# Reading an antibody interface on an Spx/MgsR family regulator

The target is an Spx/MgsR family transcriptional regulator from Idiomarinaceae, possibly a single domain of it: MSIVVFGIKNCDTVRKALKWLKEHDVDYQFEDLKTVQLAAGTIEHWVNAVGVDILINKRGTTWRKLPDDDKGELTLPRTVHLIQSHPTLLKRPVVVKNGELTVGFNEAEWQERFSA

The starting binder is an antibody Fv: VH: QVQLVESGGGVVRPGRSLRLSCAASGFTISSYNTNWVRQAPGKGLEWVAYISNPGKYSYYRDSVKGRFTISRDDSKNTLYLQMNSLRTEDTAVYYCARNNDPIYTYYIVGWTMAVWGLGTTVTVSS VL: DIVMTQSPLSLSVTPGEPASISCRSSQSLNVILGINMLDWYLQKPGHSPQLLIYLGKNRASGVPDRFSGSGSGTEYTLKISRVEAEDVGVYYCMQRQKYPFTFGQGTKLEIK

Structure prediction before any mutation:
């Protein structure tokens, strides 16, 4: 059984999530999106699992700094390219537990997900 | 027995169209990611296009984007490559190839092209 | 595009001797957890390609254990511990880290 948390440690939501995991004695691996590479097939799976709207942060600085040509409709090929080039577009944390993917931190949902 | 058989190749003039077919047997083609790969005479392998098993996502190398369309017909268990505006540099043997099931570890990395067809020859010449 | 460069382009080997083929990528193929998005194929004369090695080091079904893959980052190696006559053909590495997926130019293995 494995739990992997993808995020950026300086992000407030990620800090809250990691603190929660430590306080609840949940073992996890942390992967920093700024230093690891995400393969095309991984991003495709994440988009298929939760959808672009859940996965992409359009309200952040990274999105606002994109060239206008890159801000078109988020087809799967464009989404794969954008995330590989700008991993900070991802809403975070992305958490994989036993192959199941969630995005973000919600304490009530996490108590149910990580209990037992 | 798992098998892929391509057909529809031939000799055509530049600017014309061809549709390649890849008939699948021994498995359901819509359950797998599938590819077209080509090999020009005396040259190496070149990935052309890919269609995902969730059904509707397609990827193309730049040199064929806008001219080629990959598709599936689930009722015929068949993969297609529609090739429009053909050029002499499209001359090649065309293979269809199926990915195996993805490997689920911490995220999907998938298997690569484990099942290949026999190939069909496309020649584009004036 | 990620450029894949194979070395050597041609290799002539006495039966029973080892062979080694290198593949270099223009970008790292390393993803997390030691996974490398690189595969090896063999195309025997007159045949379609067949998968040999996936994810850098894993043998495909039916591939003899004399074939092994290694490497990480931008440098990868396929080794054949003892070459047999049936190993003749062209070997290709391929990356699937980024679209478009790209192959090396091929390494032709022949028997002396």

The site centers on the target's Val36–Ala39 loop and the helix that follows, which carries Ala40, Thr42, Glu44 and His45. Nearby lie strand residues Val4, Phe6 and Glu31, and a helical stretch from Leu76 to Gln84.

Binder residues carry H: or L: for the heavy or light chain, while target residues have no prefix. Numbering is sequential along each chain and follows no antibody scheme. Each variant is compared with the parent, the best design so far. All structures, and all gains, losses and neutral effects, are computed rather than measured.

## The CDR3 loops and the edge of CDR-L1

The first variant carries H:Y104A in CDR-H3, and predicted binding is unchanged. The tyrosine only grazes His45, and alanine makes no stable target contact, so the ring appears dispensable. As with any neutral result, the parent is kept.

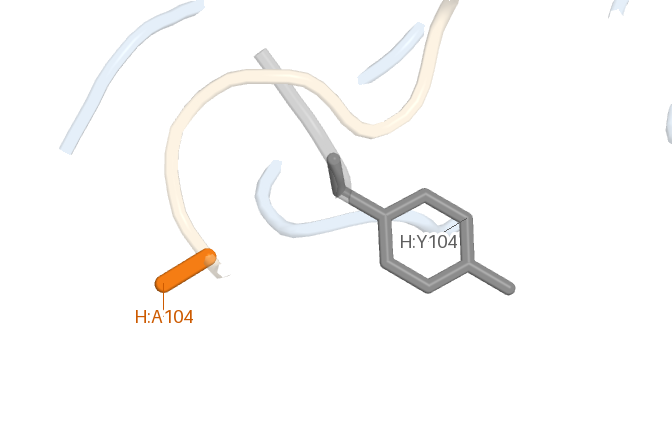
H:Y104A, with the old side chain (gray) overlaid on the pose of the new one (orange) and no target residue (otherwise blue) near enough to draw. In every panel, a dashed line is a polar contact in that particular model; the description keeps to bonds found in a majority of the models.

With L:Y99I in CDR-L3, predicted binding is much weaker. L:Tyr99 rests against Ala40 and Val80 and hydrogen-bonds to Glu44. Isoleucine is hydrophobic but lacks both the reach and the hydroxyl. That may explain the loss, although the variant cannot be placed reliably on the target.

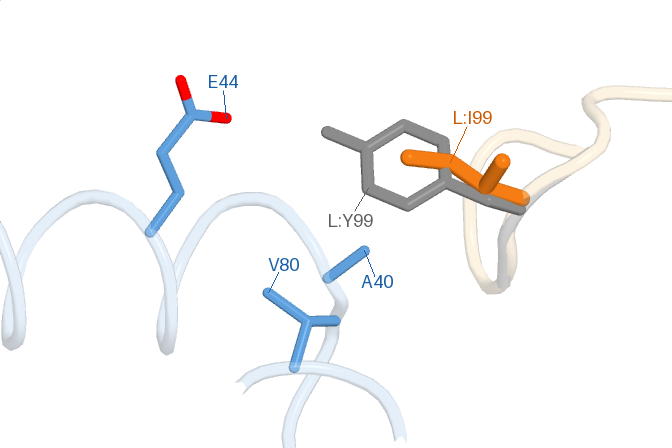
L:Y99I overlaid on the parent's pose, beside Ala40, Glu44 and Val80.

The CDR-H3 substitution H:Y107K is predicted to weaken binding greatly. The parent's ring lies against Phe6 and Thr42, where a flexible, charged lysine is plausibly a poor replacement. The variant has no dependable modelled pose in which to check this.

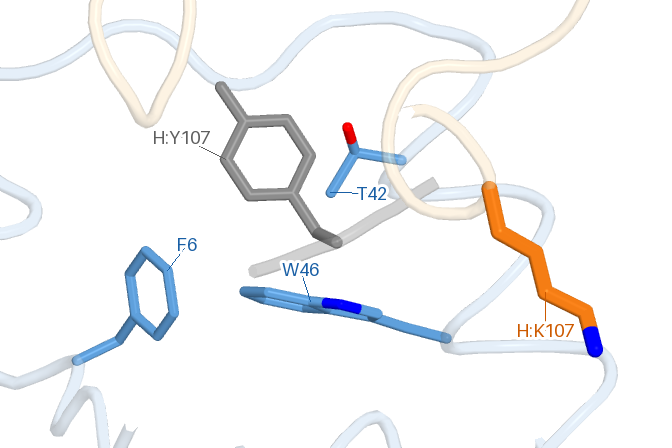
H:Y107K overlaid on the parent's pose, near Phe6, Thr42 and Trp46.

In CDR-L1, L:S28E is predicted to be harmless. Serine hydrogen-bonds to Gln37 through both backbone and side chain, whereas glutamate only brushes it. The backbone bond from L:Asn30 to Gln37 also disappears. These bonds seem to contribute little on balance, perhaps because water can replace them.

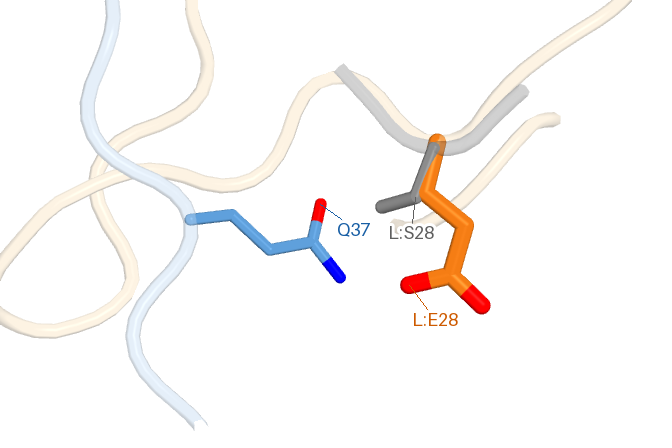
L:S28E next to Gln37.

Back in CDR-L3, the L:Y99V variant is a far poorer predicted binder. No trustworthy pose emerges, but valine, like isoleucine, is short and branched and cannot reproduce tyrosine's side-chain hydrogen bond to Glu44.

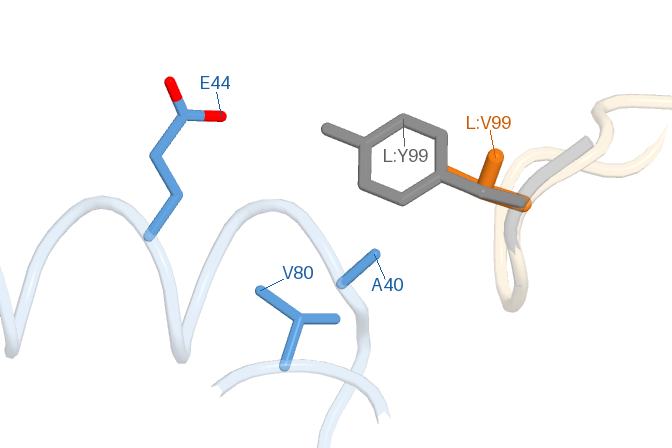
L:Y99V with Ala40, Glu44 and Val80.

## Along the helix from Ala40 to His45

H:I108N in CDR-H3 leaves predicted binding about the same. Asparagine keeps both the backbone hydrogen bond to Thr42 and the packing against His45, which probably explains the tolerance. Elsewhere, L:Val31 gains contact with Gln37, and L:Gln97 loses its packing against Ala39.

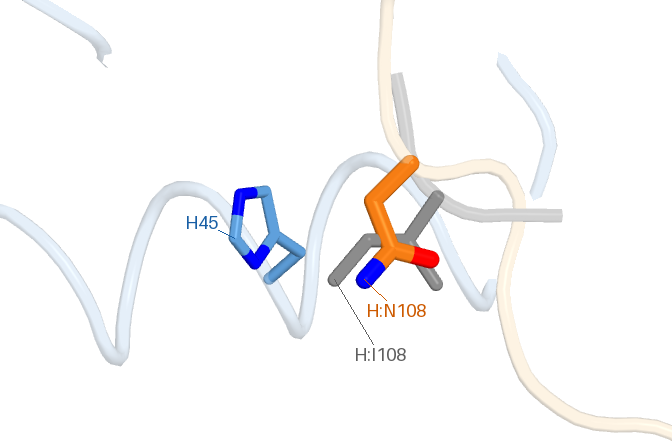
H:I108N beside His45.

Further along CDR-H3, H:W111Y is predicted to strengthen binding. Tryptophan has no persistent target contact, and tyrosine only skims Gly41 and His45. Such light contacts do not explain the gain, though a smaller ring might let the loop settle more comfortably. This variant becomes the parent.

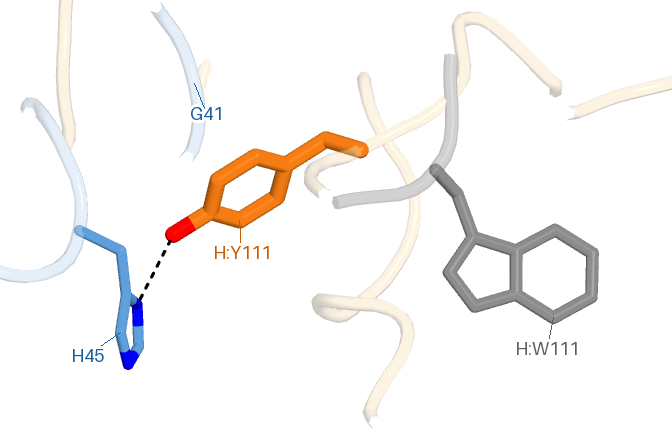
H:W111Y near Gly41 and His45, with the old binder overlaid on the new pose.

When L:Y99V is made in this new parent, predicted binding is again sharply reduced. Here valine is seen hardly reaching Ala40, with the Val80 packing and the Glu44 hydrogen bond gone. This supports the inference that hydrophobicity alone cannot replace tyrosine's length and polar tip.

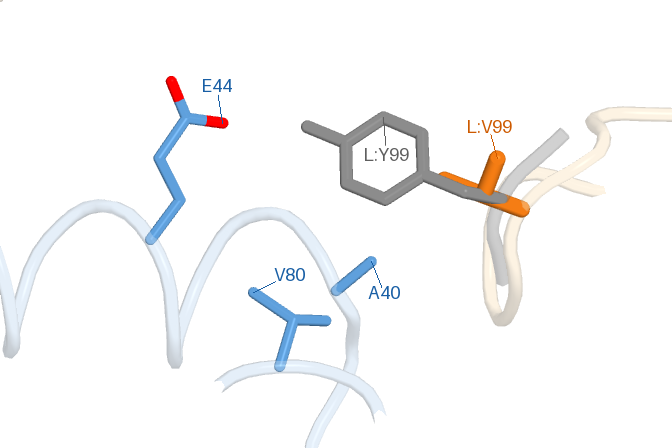
L:Y99V in the parent carrying H:Tyr111, with Ala40, Glu44 and Val80.

## CDR-L1 and the loop around Gln37

L:V31I has no clear effect on predicted binding. Valine lightly touches Gln37 and Ala39, and the larger isoleucine packs against both. Closer contact does not by itself make a better design, so valine stays.

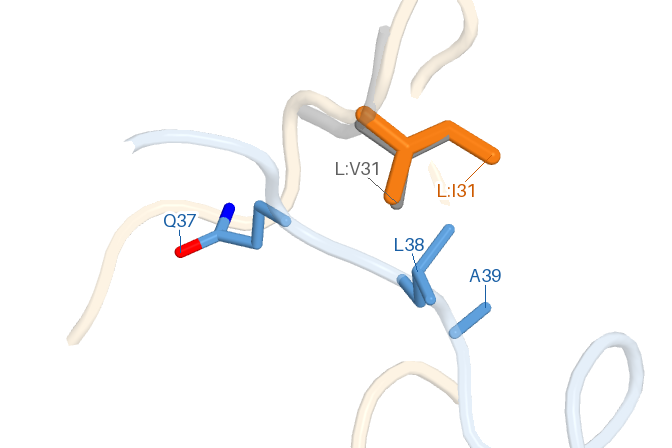
L:V31I alongside Gln37, Leu38 and Ala39.

One position earlier, L:N30L gives a better predicted binder. Both residues make a backbone hydrogen bond to Gln37, so the visible changes lie elsewhere. L:Val31 now packs against Gln37, and L:Ile32 gains contact with Val36 and a backbone-to-backbone hydrogen bond with Gln37. Meanwhile, L:Gln97 loses its packing against Ala39, as does L:Tyr99 against Val80.

Leucine may favor a CDR-L1 shape that fits the target loop more closely. The substitution is carried forward alongside H:W111Y.

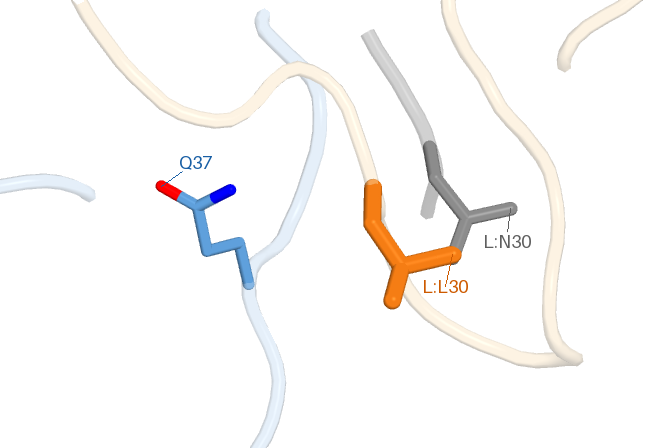
L:N30L beside Gln37.

## Heavy-chain aromatics around the site

With H:Y57L in CDR-H2, predicted binding is unchanged. Leucine sits against Leu76 as tyrosine does, suggesting that a nonpolar side chain is enough here. Contacts form between L:Lys98 and Gln84 and between L:Tyr99 and Val80, while H:Tyr106 loses its contact with Ser2.

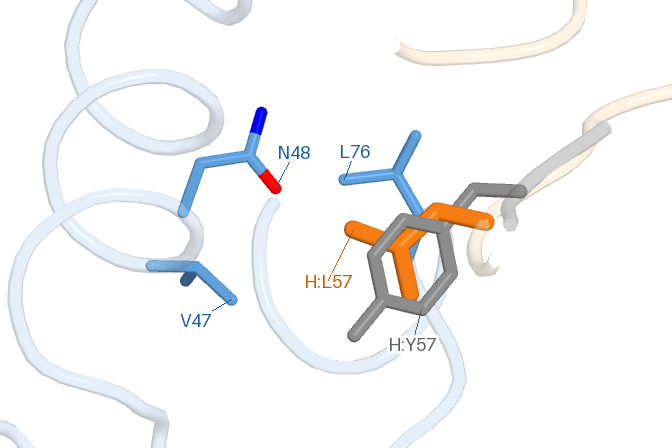
H:Y57L with Val47, Asn48 and Leu76.

In CDR-H3, H:Y106W is predicted to be neutral. Tyrosine lies against Ser2 and Asn98, whereas tryptophan meets Val96 and Gly99. H:Tyr57 also picks up Asn48 and L:Lys98 picks up Gln84, but H:Ile108 loses His45. The exchange appears roughly even, and the parent stays.

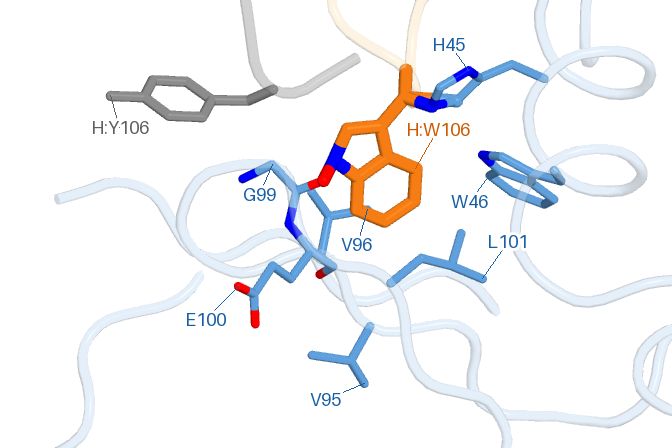
H:Y106W, with the old binder overlaid on the new pose, among target residues including His45, Val96 and Gly99.

Next door, H:Y107N makes predicted binding much weaker. In the current parent, H:Tyr107 hydrogen-bonds to Ser2 and packs against Val4. Asparagine holds no lasting target contact, and the hydrogen bond from L:Gln97 to Gln37 is also lost. A small polar side chain seems unable to do the ring's work.

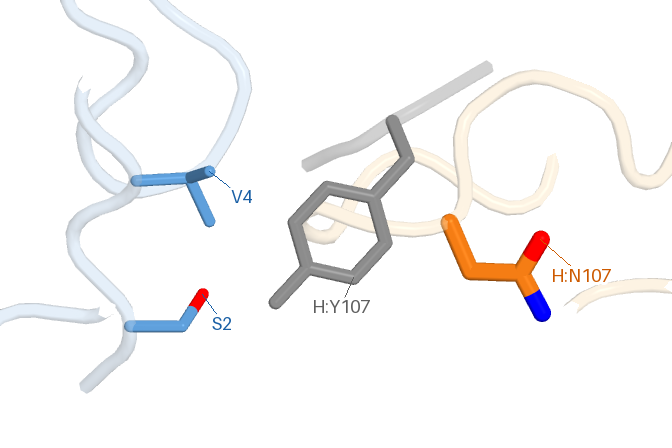
H:Y107N near Ser2 and Val4.

## Where CDR-L1 and CDR-H3 meet the strands

L:I32L in CDR-L1 is predicted to be harmful. Isoleucine nestles against Phe6, Val36 and Leu38 while its backbone bonds to that of Gln37. Leucine gives these up and packs against Glu31, a contact that L:Leu33 loses. L:Gln97 also trades its Gln37 hydrogen bond for packing. Since the two side chains are isomers, shape is the likely cause.

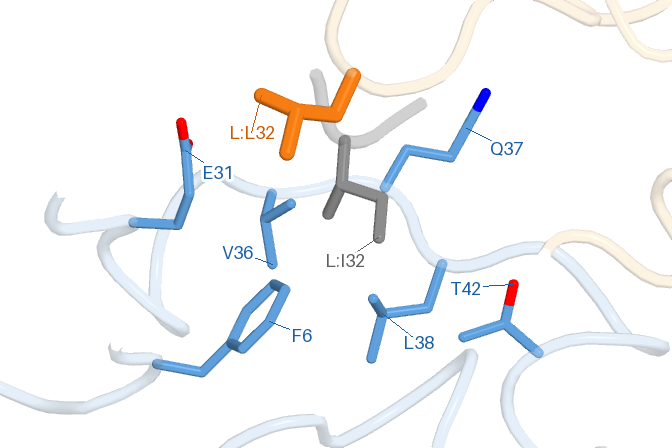
L:I32L among Phe6, Glu31, Val36, Gln37, Leu38 and Thr42.

At the same position, L:I32H leaves predicted binding essentially unchanged. Histidine preserves isoleucine's packing partners and backbone bond, and adds Glu31 and Thr42. Keeping that arrangement apparently matters more than chemical resemblance to isoleucine. The added contacts bring no clear benefit, so isoleucine remains.

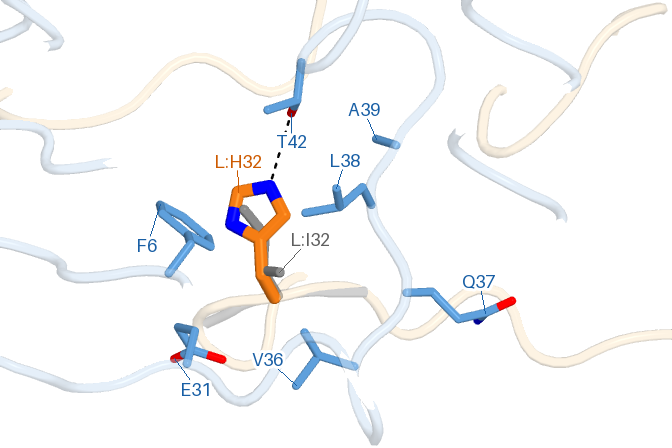
L:I32H among Phe6, Glu31, Thr42 and the Val36–Ala39 loop.

With H:Y107T in CDR-H3, predicted binding is reduced. Threonine leaves Ser2 and Val4, instead touching His45 and hydrogen-bonding to the backbone of Gly99. These contacts may offer partial compensation, since the loss is smaller than with lysine or asparagine.

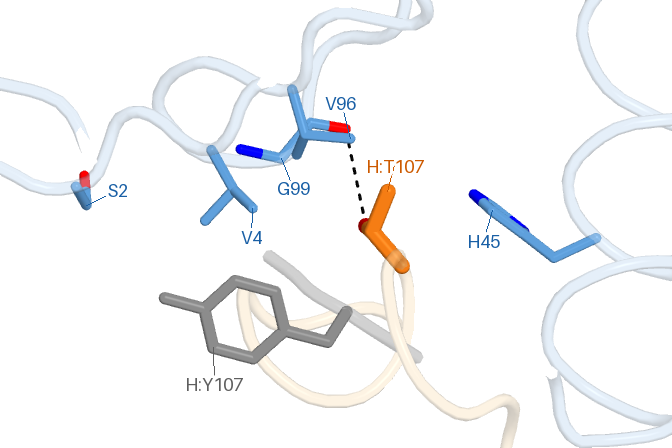
H:Y107T with Ser2, Val4, His45, Val96 and Gly99.

## The interface as a whole

The best design combines H:W111Y and L:N30L: VH: QVQLVESGGGVVRPGRSLRLSCAASGFTISSYNTNWVRQAPGKGLEWVAYISNPGKYSYYRDSVKGRFTISRDDSKNTLYLQMNSLRTEDTAVYYCARNNDPIYTYYIVGYTMAVWGLGTTVTVSS VL: DIVMTQSPLSLSVTPGEPASISCRSSQSLLVILGINMLDWYLQKPGHSPQLLIYLGKNRASGVPDRFSGSGSGTEYTLKISRVEAEDVGVYYCMQRQKYPFTFGQGTKLEIK

It is a far better predicted binder than the starting Fv, and its interface is modelled with moderate confidence.

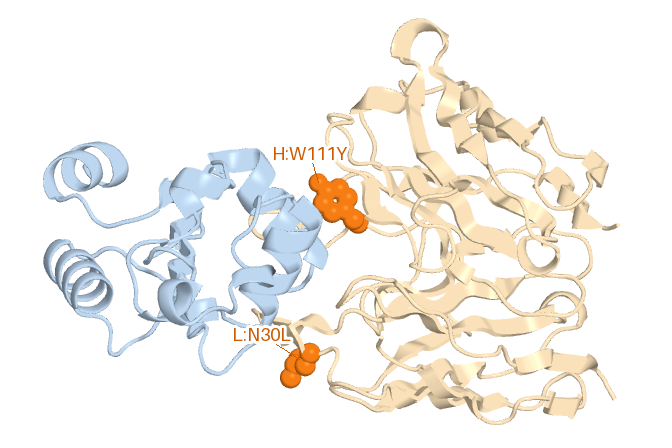
The final complex, with the target pale blue, the binder pale orange, and the side chains from H:W111Y and L:N30L as orange spheres.

The predictions favor a tyrosine at L:99, lying against Ala40 and bonding to Glu44, and another at H:107, reaching Ser2 and Val4. They also favor a CDR-L1 backbone paired with Gln37, with a side chain at L:32 that fits against Phe6, Val36 and Leu38, as isoleucine and histidine do. Leucine at L:30 and tyrosine at H:111 are preferred, possibly because they help position their loops.

There is more latitude at H:57, H:104, H:106, H:108, L:28 and L:31, although each is tested with only one alternative. The choices the predictions disfavor are short branched side chains at L:99, lysine or small polar residues at H:107, and leucine at L:32.